The target is the ribosomal silencing factor RsfS from a Gammaproteobacteria bacterium.

Target sequence: MSNVDINDVKNIVLESLDNLKTQNIVMIDVSKKSNFTDCLLIGTGTSSTHIKSISNEITENLKKNGYGKLIRGVELDSEWVLIDLFDIVINLMLDDTREFYSLEKLWSAEGSYDSKVTSV

Starting minibinder: SEEAKHQGIVILFDFMKALVEAYLRSKRALKKASSEEERRRIKEAFLEEVKELVKEHVEELREVLGEEGEQFVNIIRLIANMVLEKMEALR

All structures and binding effects here are computed rather than measured, so they may be mistaken.

## Candidate 1: L78->R

Binder L78, on helix 3, only grazes target L106. Arginine is predicted to be tolerated. It hydrogen bonds to the L106 backbone with no evident net gain, and the starting design remains the incumbent.

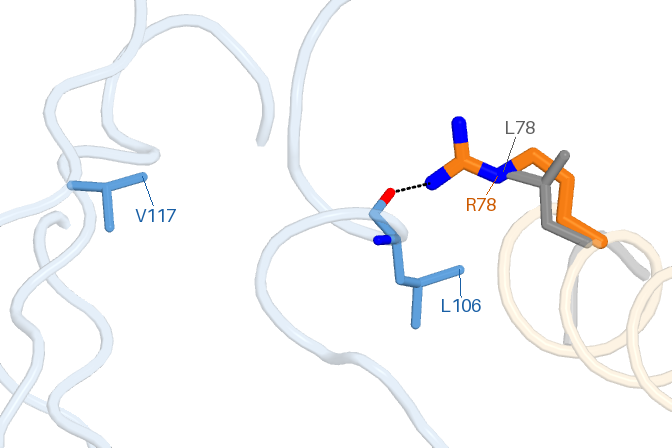
L78->R beside target L106 and V117, with the old side chain gray, the new one orange and target residues blue. In every panel, a dashed line is a polar contact in that particular model; a bond that most other predictions lack is treated as absent in the text.

## Candidate 2: N81->K

N81 on binder helix 3 rests against target K116 and hydrogen bonds to its backbone. The mutation is predicted to be tolerated and is not kept. Lysine finds no lasting partner, suggesting that the asparagine's contacts contribute little.

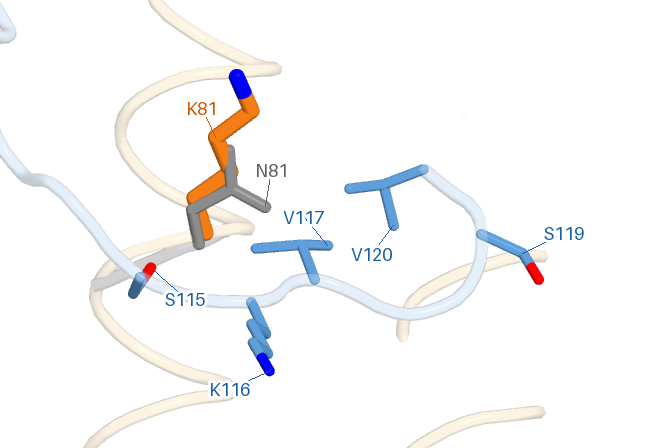
N81->K near target K116, V117 and V120.

## Candidate 3: I9->E, F13->Y, M82->Y

On binder helix 1, I9 touches target F36 and L82, while F13 meets target E75, D77, W80 and L82. M82, on helix 3, contacts target Y101. The set is predicted to be severely damaging and is dropped. No reliable binding mode emerges. Burying glutamate among hydrophobic groups is a plausible cause, though no mutation is isolated.

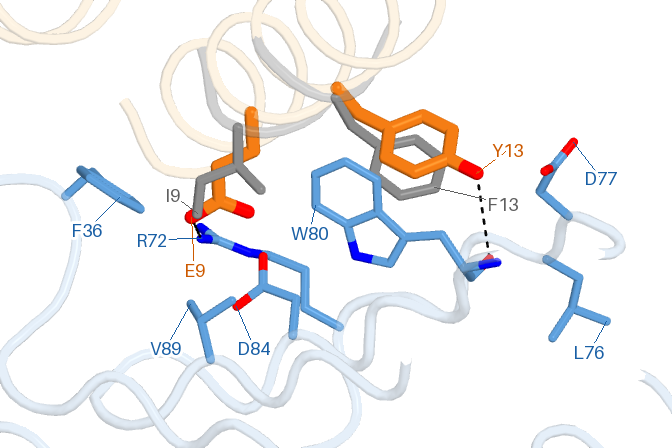
F13->Y and I9->E near target F36, D77 and W80.

## Candidate 4: E85->D

Binder E85, on helix 3, touches target Y113 and forms a salt bridge with target K116. Shortening it is predicted to be neutral, so the incumbent stands. Aspartate keeps neither contact, which implies that the bridge is dispensable.

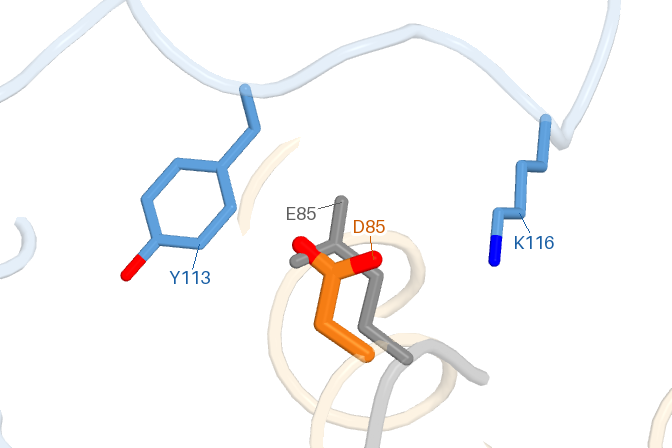
E85->D beside target Y113 and K116.

## Candidate 5: H6->S, I9->M, K86->Q

H6 on binder helix 1 lies against target R72 and hydrogen bonds to target D84. Binder I9 meets target F36 and L82, and K86 on helix 3 touches target F100 and bonds to its backbone. Together the mutations are predicted to be highly damaging, and none is kept. The binder's placement becomes uncertain, perhaps because serine is too short to replace histidine, although the other mutations may share responsibility.

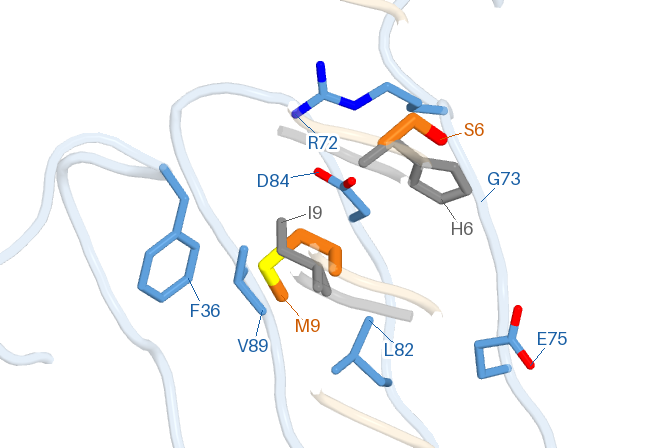
I9->M and H6->S near target F36, R72, L82 and D84.

## Candidate 6: E85->F

An aromatic ring replaces the binder glutamate that contacts target Y113 and K116. This is predicted to be tolerated, leaving the incumbent in place. Phenylalanine makes no persistent contact, and binder K86 loses its hydrogen bond to target F100. As with aspartate, position 85 seems to matter little.

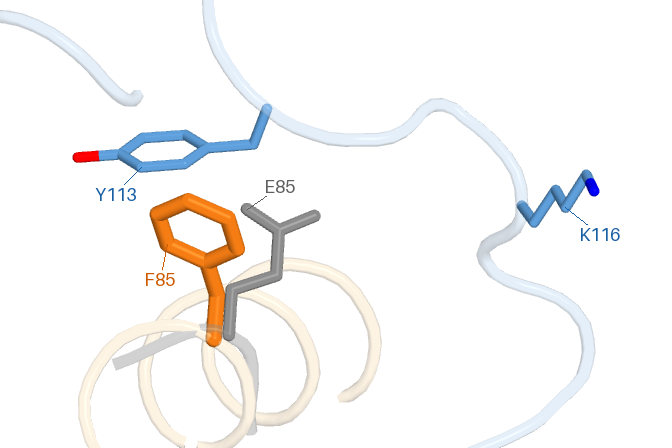
E85->F with target Y113 and K116.

## Candidate 7: E2->V, L19->R, F72->P

On binder helix 1, E2 forms a salt bridge and a backbone hydrogen bond with target R72 and touches target F86, while L19 brushes target Y101. F72, on helix 3, meets target F36. The combination is predicted to be damaging and is discarded. The modelled complex is unreliable. Losing the charge pair, burying arginine or breaking the helix with proline could each contribute.

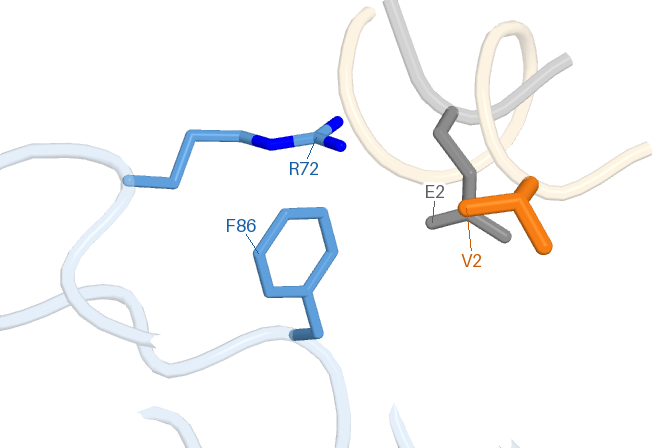
E2->V beside target R72 and F86.

## Candidate 8: Y23->H

Y23 on binder helix 1 leans on target F100. Histidine is predicted to be tolerated but is not adopted. It still reaches F100, so a smaller ring apparently suffices, although binder K86 loses its bond to that residue's backbone.

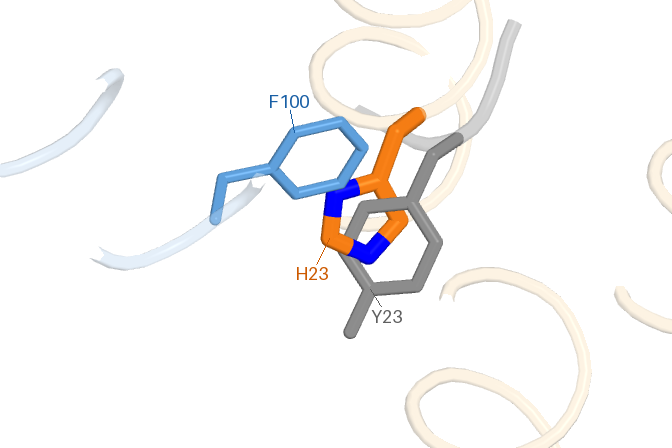
Y23->H next to target F100.

## Candidate 9: F13->W

Binder F13 lies across the target strand residues E75, D77, W80 and L82. Tryptophan is predicted to be advantageous, and this candidate becomes the incumbent. W13 keeps those partners and adds target L76, probably because its larger ring covers more of the sheet. Binder H6 gains contact with target G73 and a hydrogen bond to target E75, and binder N74 now reaches target Y113.

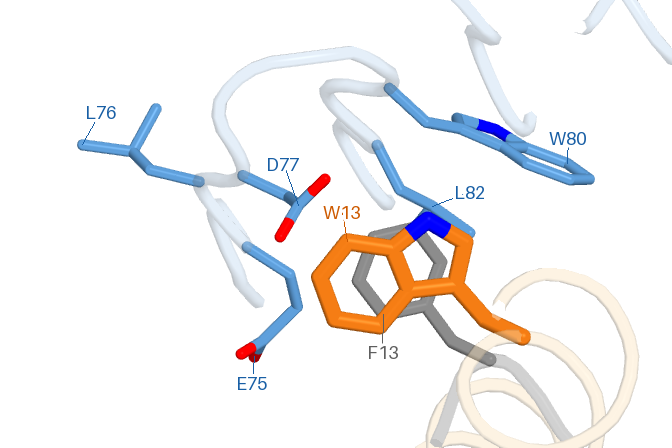
F13->W with target E75, L76, D77, W80 and L82.

## Candidate 10: L78->R

In the W13 incumbent, binder L78 touches target V117. The predicted effect of arginine is again neutral, and leucine stays. The hydrogen bond to the target L106 backbone returns, perhaps offset by losing the V117 contact and that between binder N74 and target Y113.

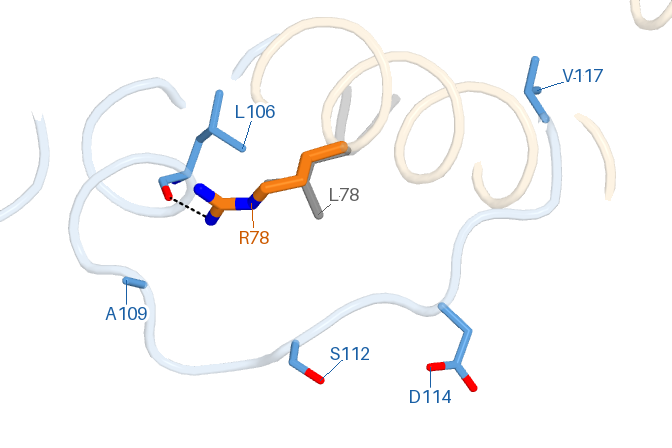
L78->R near target L106, D114 and V117.

## Candidate 11: E21->A

E21 on binder helix 1 has no consistent target partner. Alanine is predicted to be tolerated and is not retained. It also makes no contact, as expected for a position outside the interface.

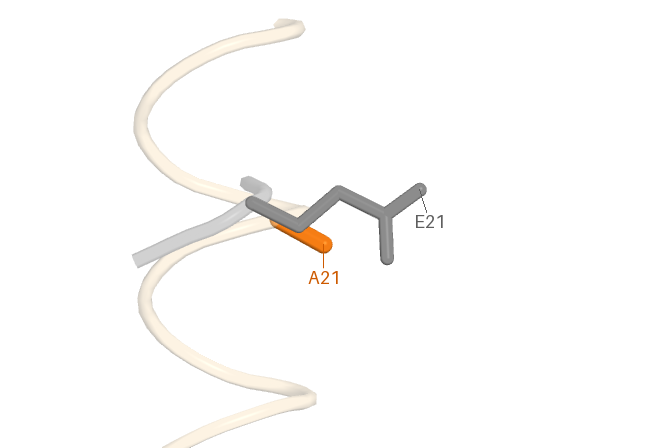
E21->A, with no target residue near enough to draw.

## Candidate 12: N74->Q

Binder N74, on helix 3, touches target Y113. Lengthening the amide is predicted to be neutral, and the incumbent holds. Glutamine gives up that contact, which therefore seems minor.

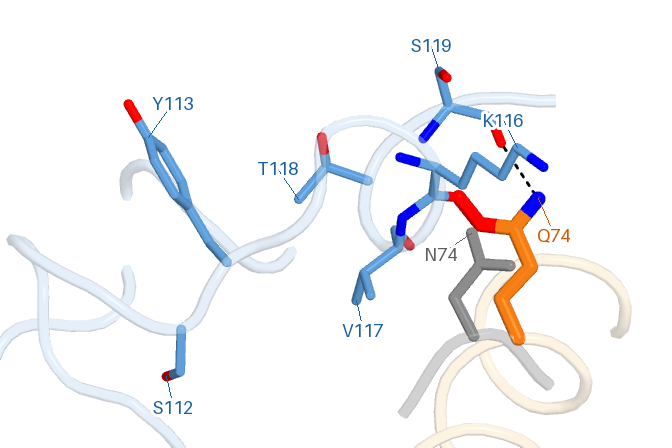
N74->Q near target Y113, K116 and V117.

## Candidate 13: K86->I

Binder K86 rests on target F100 and hydrogen bonds to its backbone. The swap is predicted to be tolerated, without displacing the incumbent. Isoleucine touches target L103 instead, while binder N74 loses target Y113. The new hydrophobic contact may balance the losses.

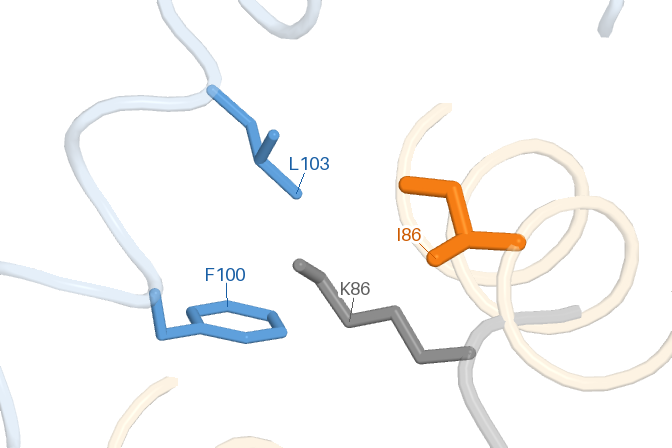
K86->I beside target F100 and L103.

## Candidate 14: V10->E, L78->I, K86->Q

Binder V10, on helix 1, contacts target E75, while binder L78 and K86 meet target V117 and F100, respectively. This set is predicted to be strongly damaging and is rejected. The binder has no dependable placement. Repulsion between the new glutamate and target E75 is a reasonable guess, but that mutation is never tried alone.

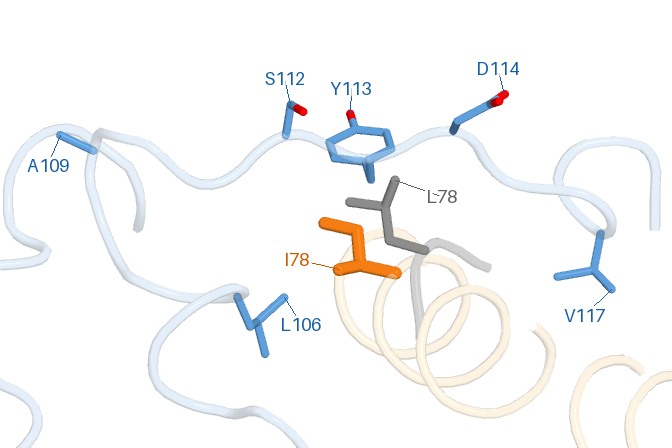
L78->I near target L106, Y113 and V117.

## Candidate 15: I9->A

Binder I9 sits against target F36 and L82. Trimming it to alanine is predicted to be severely damaging, so isoleucine stays. No trustworthy complex emerges. A methyl group probably leaves this hydrophobic patch unfilled, and the single mutation points to I9 as an anchor.

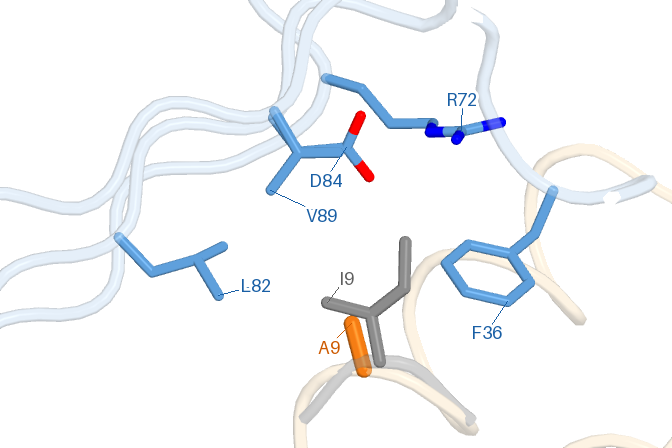
I9->A laid onto the incumbent's pose, near target F36, L82 and V89.

## Candidate 16: E2->D, V20->G, L78->R

Binder E2 pairs with target R72 and touches target F86. V20, on helix 1, contacts target F100 and Y101, and binder L78 meets target V117. The combination is predicted to be strongly advantageous and becomes the incumbent.

D2 preserves the glutamate's contacts, while G20 only skims the aromatic pair. R78 bonds to the target L106 backbone and lies against target Y113. Binder M16 gains target L103 and binder Q71 bonds to target S34, while binder N74 and I75 lose target Y113 and F36, respectively. Glycine might let the helices settle closer to the target. Since arginine alone appears neutral, the gain probably needs at least one of the other mutations.

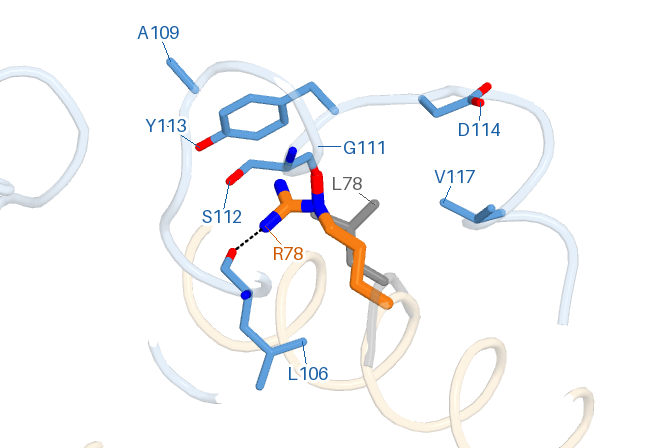
L78->R with target L106, Y113 and V117.

## Candidate 17: I79->F

I79 on binder helix 3 contacts target Y101 and L106. Phenylalanine is predicted to be advantageous and is carried forward. It keeps both partners and may fill the space between them better. Binder M16 gains target L106 and binder K17 gains target W80, while binder M82 leaves target Y101.

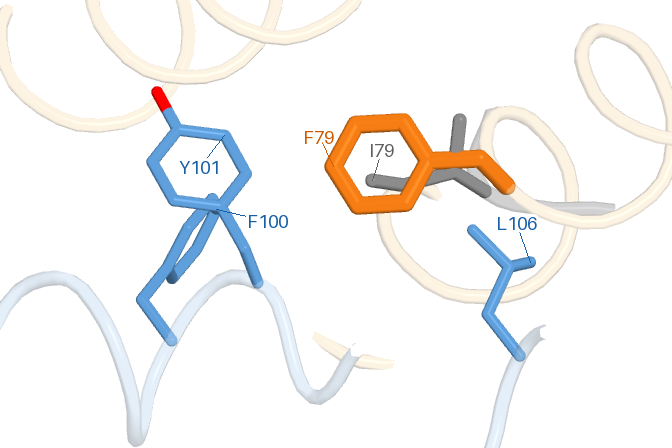
I79->F beside target F100, Y101 and L106.

## Candidate 18: I9->M, I75->S, K86->E

Binder I9 touches target F36 and L82, I75 on helix 3 meets target L106 and W107, and binder K86 rests on target F100. These mutations are predicted to be highly damaging together and are not kept.

M9 retains target F36 but trades L82 for target D84 and V89. S75 keeps only target W107, and E86 has no stable partner. Binder K5 and Q71 lose hydrogen bonds to target N35, and binder V83 loses target F100, though binder M82 gains target Y113. Poorer hydrophobic packing is a likely cause, but the individual effects cannot be separated.

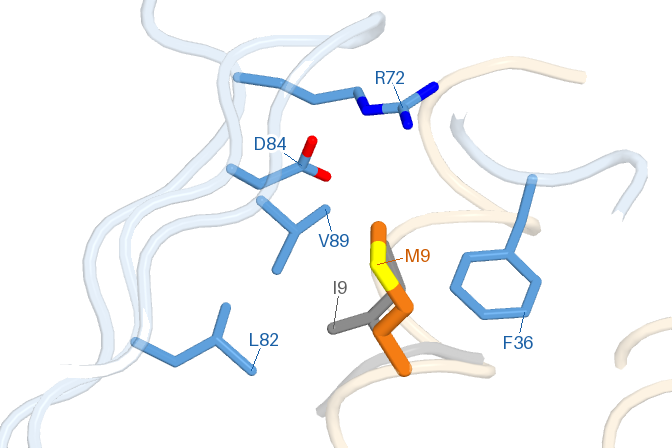
I9->M near target F36, L82, D84 and V89.

## The best design

Candidate 17 is the best overall, carrying E2->D, F13->W, V20->G, L78->R and I79->F. It is predicted to be far better than the starting design, with a confidently modelled interface.

Final sequence: SDEAKHQGIVILWDFMKALGEAYLRSKRALKKASSEEERRRIKEAFLEEVKELVKEHVEELREVLGEEGEQFVNIIRRFANMVLEKMEALR

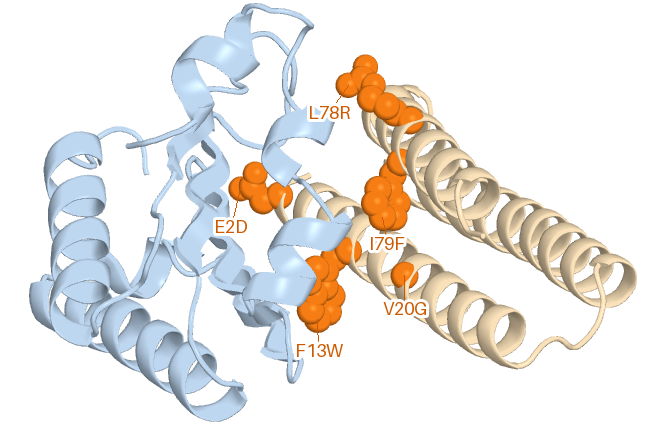
The whole final complex, with the target pale blue, the binder pale orange and side chains that differ from the start as orange spheres.

## What the target wants

The predictions favor hydrophobic bulk on binder helix 1, with isoleucine at 9 against target F36 and L82 and tryptophan at 13 across the sheet around target W80. On the target's helical patch, they favor phenylalanine at 79 against Y101 and L106, supported by binder M16 and I75, with a ring at 23 beside target F100.

Polar contacts border this core. Binder D2 pairs with target R72, binder H6 with target E75 and D84, binder K17 with target D77, and binder K5 and Q71 with the loop around target N35. Binder D2, G20 and R78 are favored as a group, whereas positions 21, 74, 81, 85 and 86 accept the single mutations tried.

The predictions argue most directly against shrinking position 9. Less certainly, because these mutations come in groups, they disfavor acid at 9 or 10, methionine at 9, serine at 6 or 75, and proline within helix 3.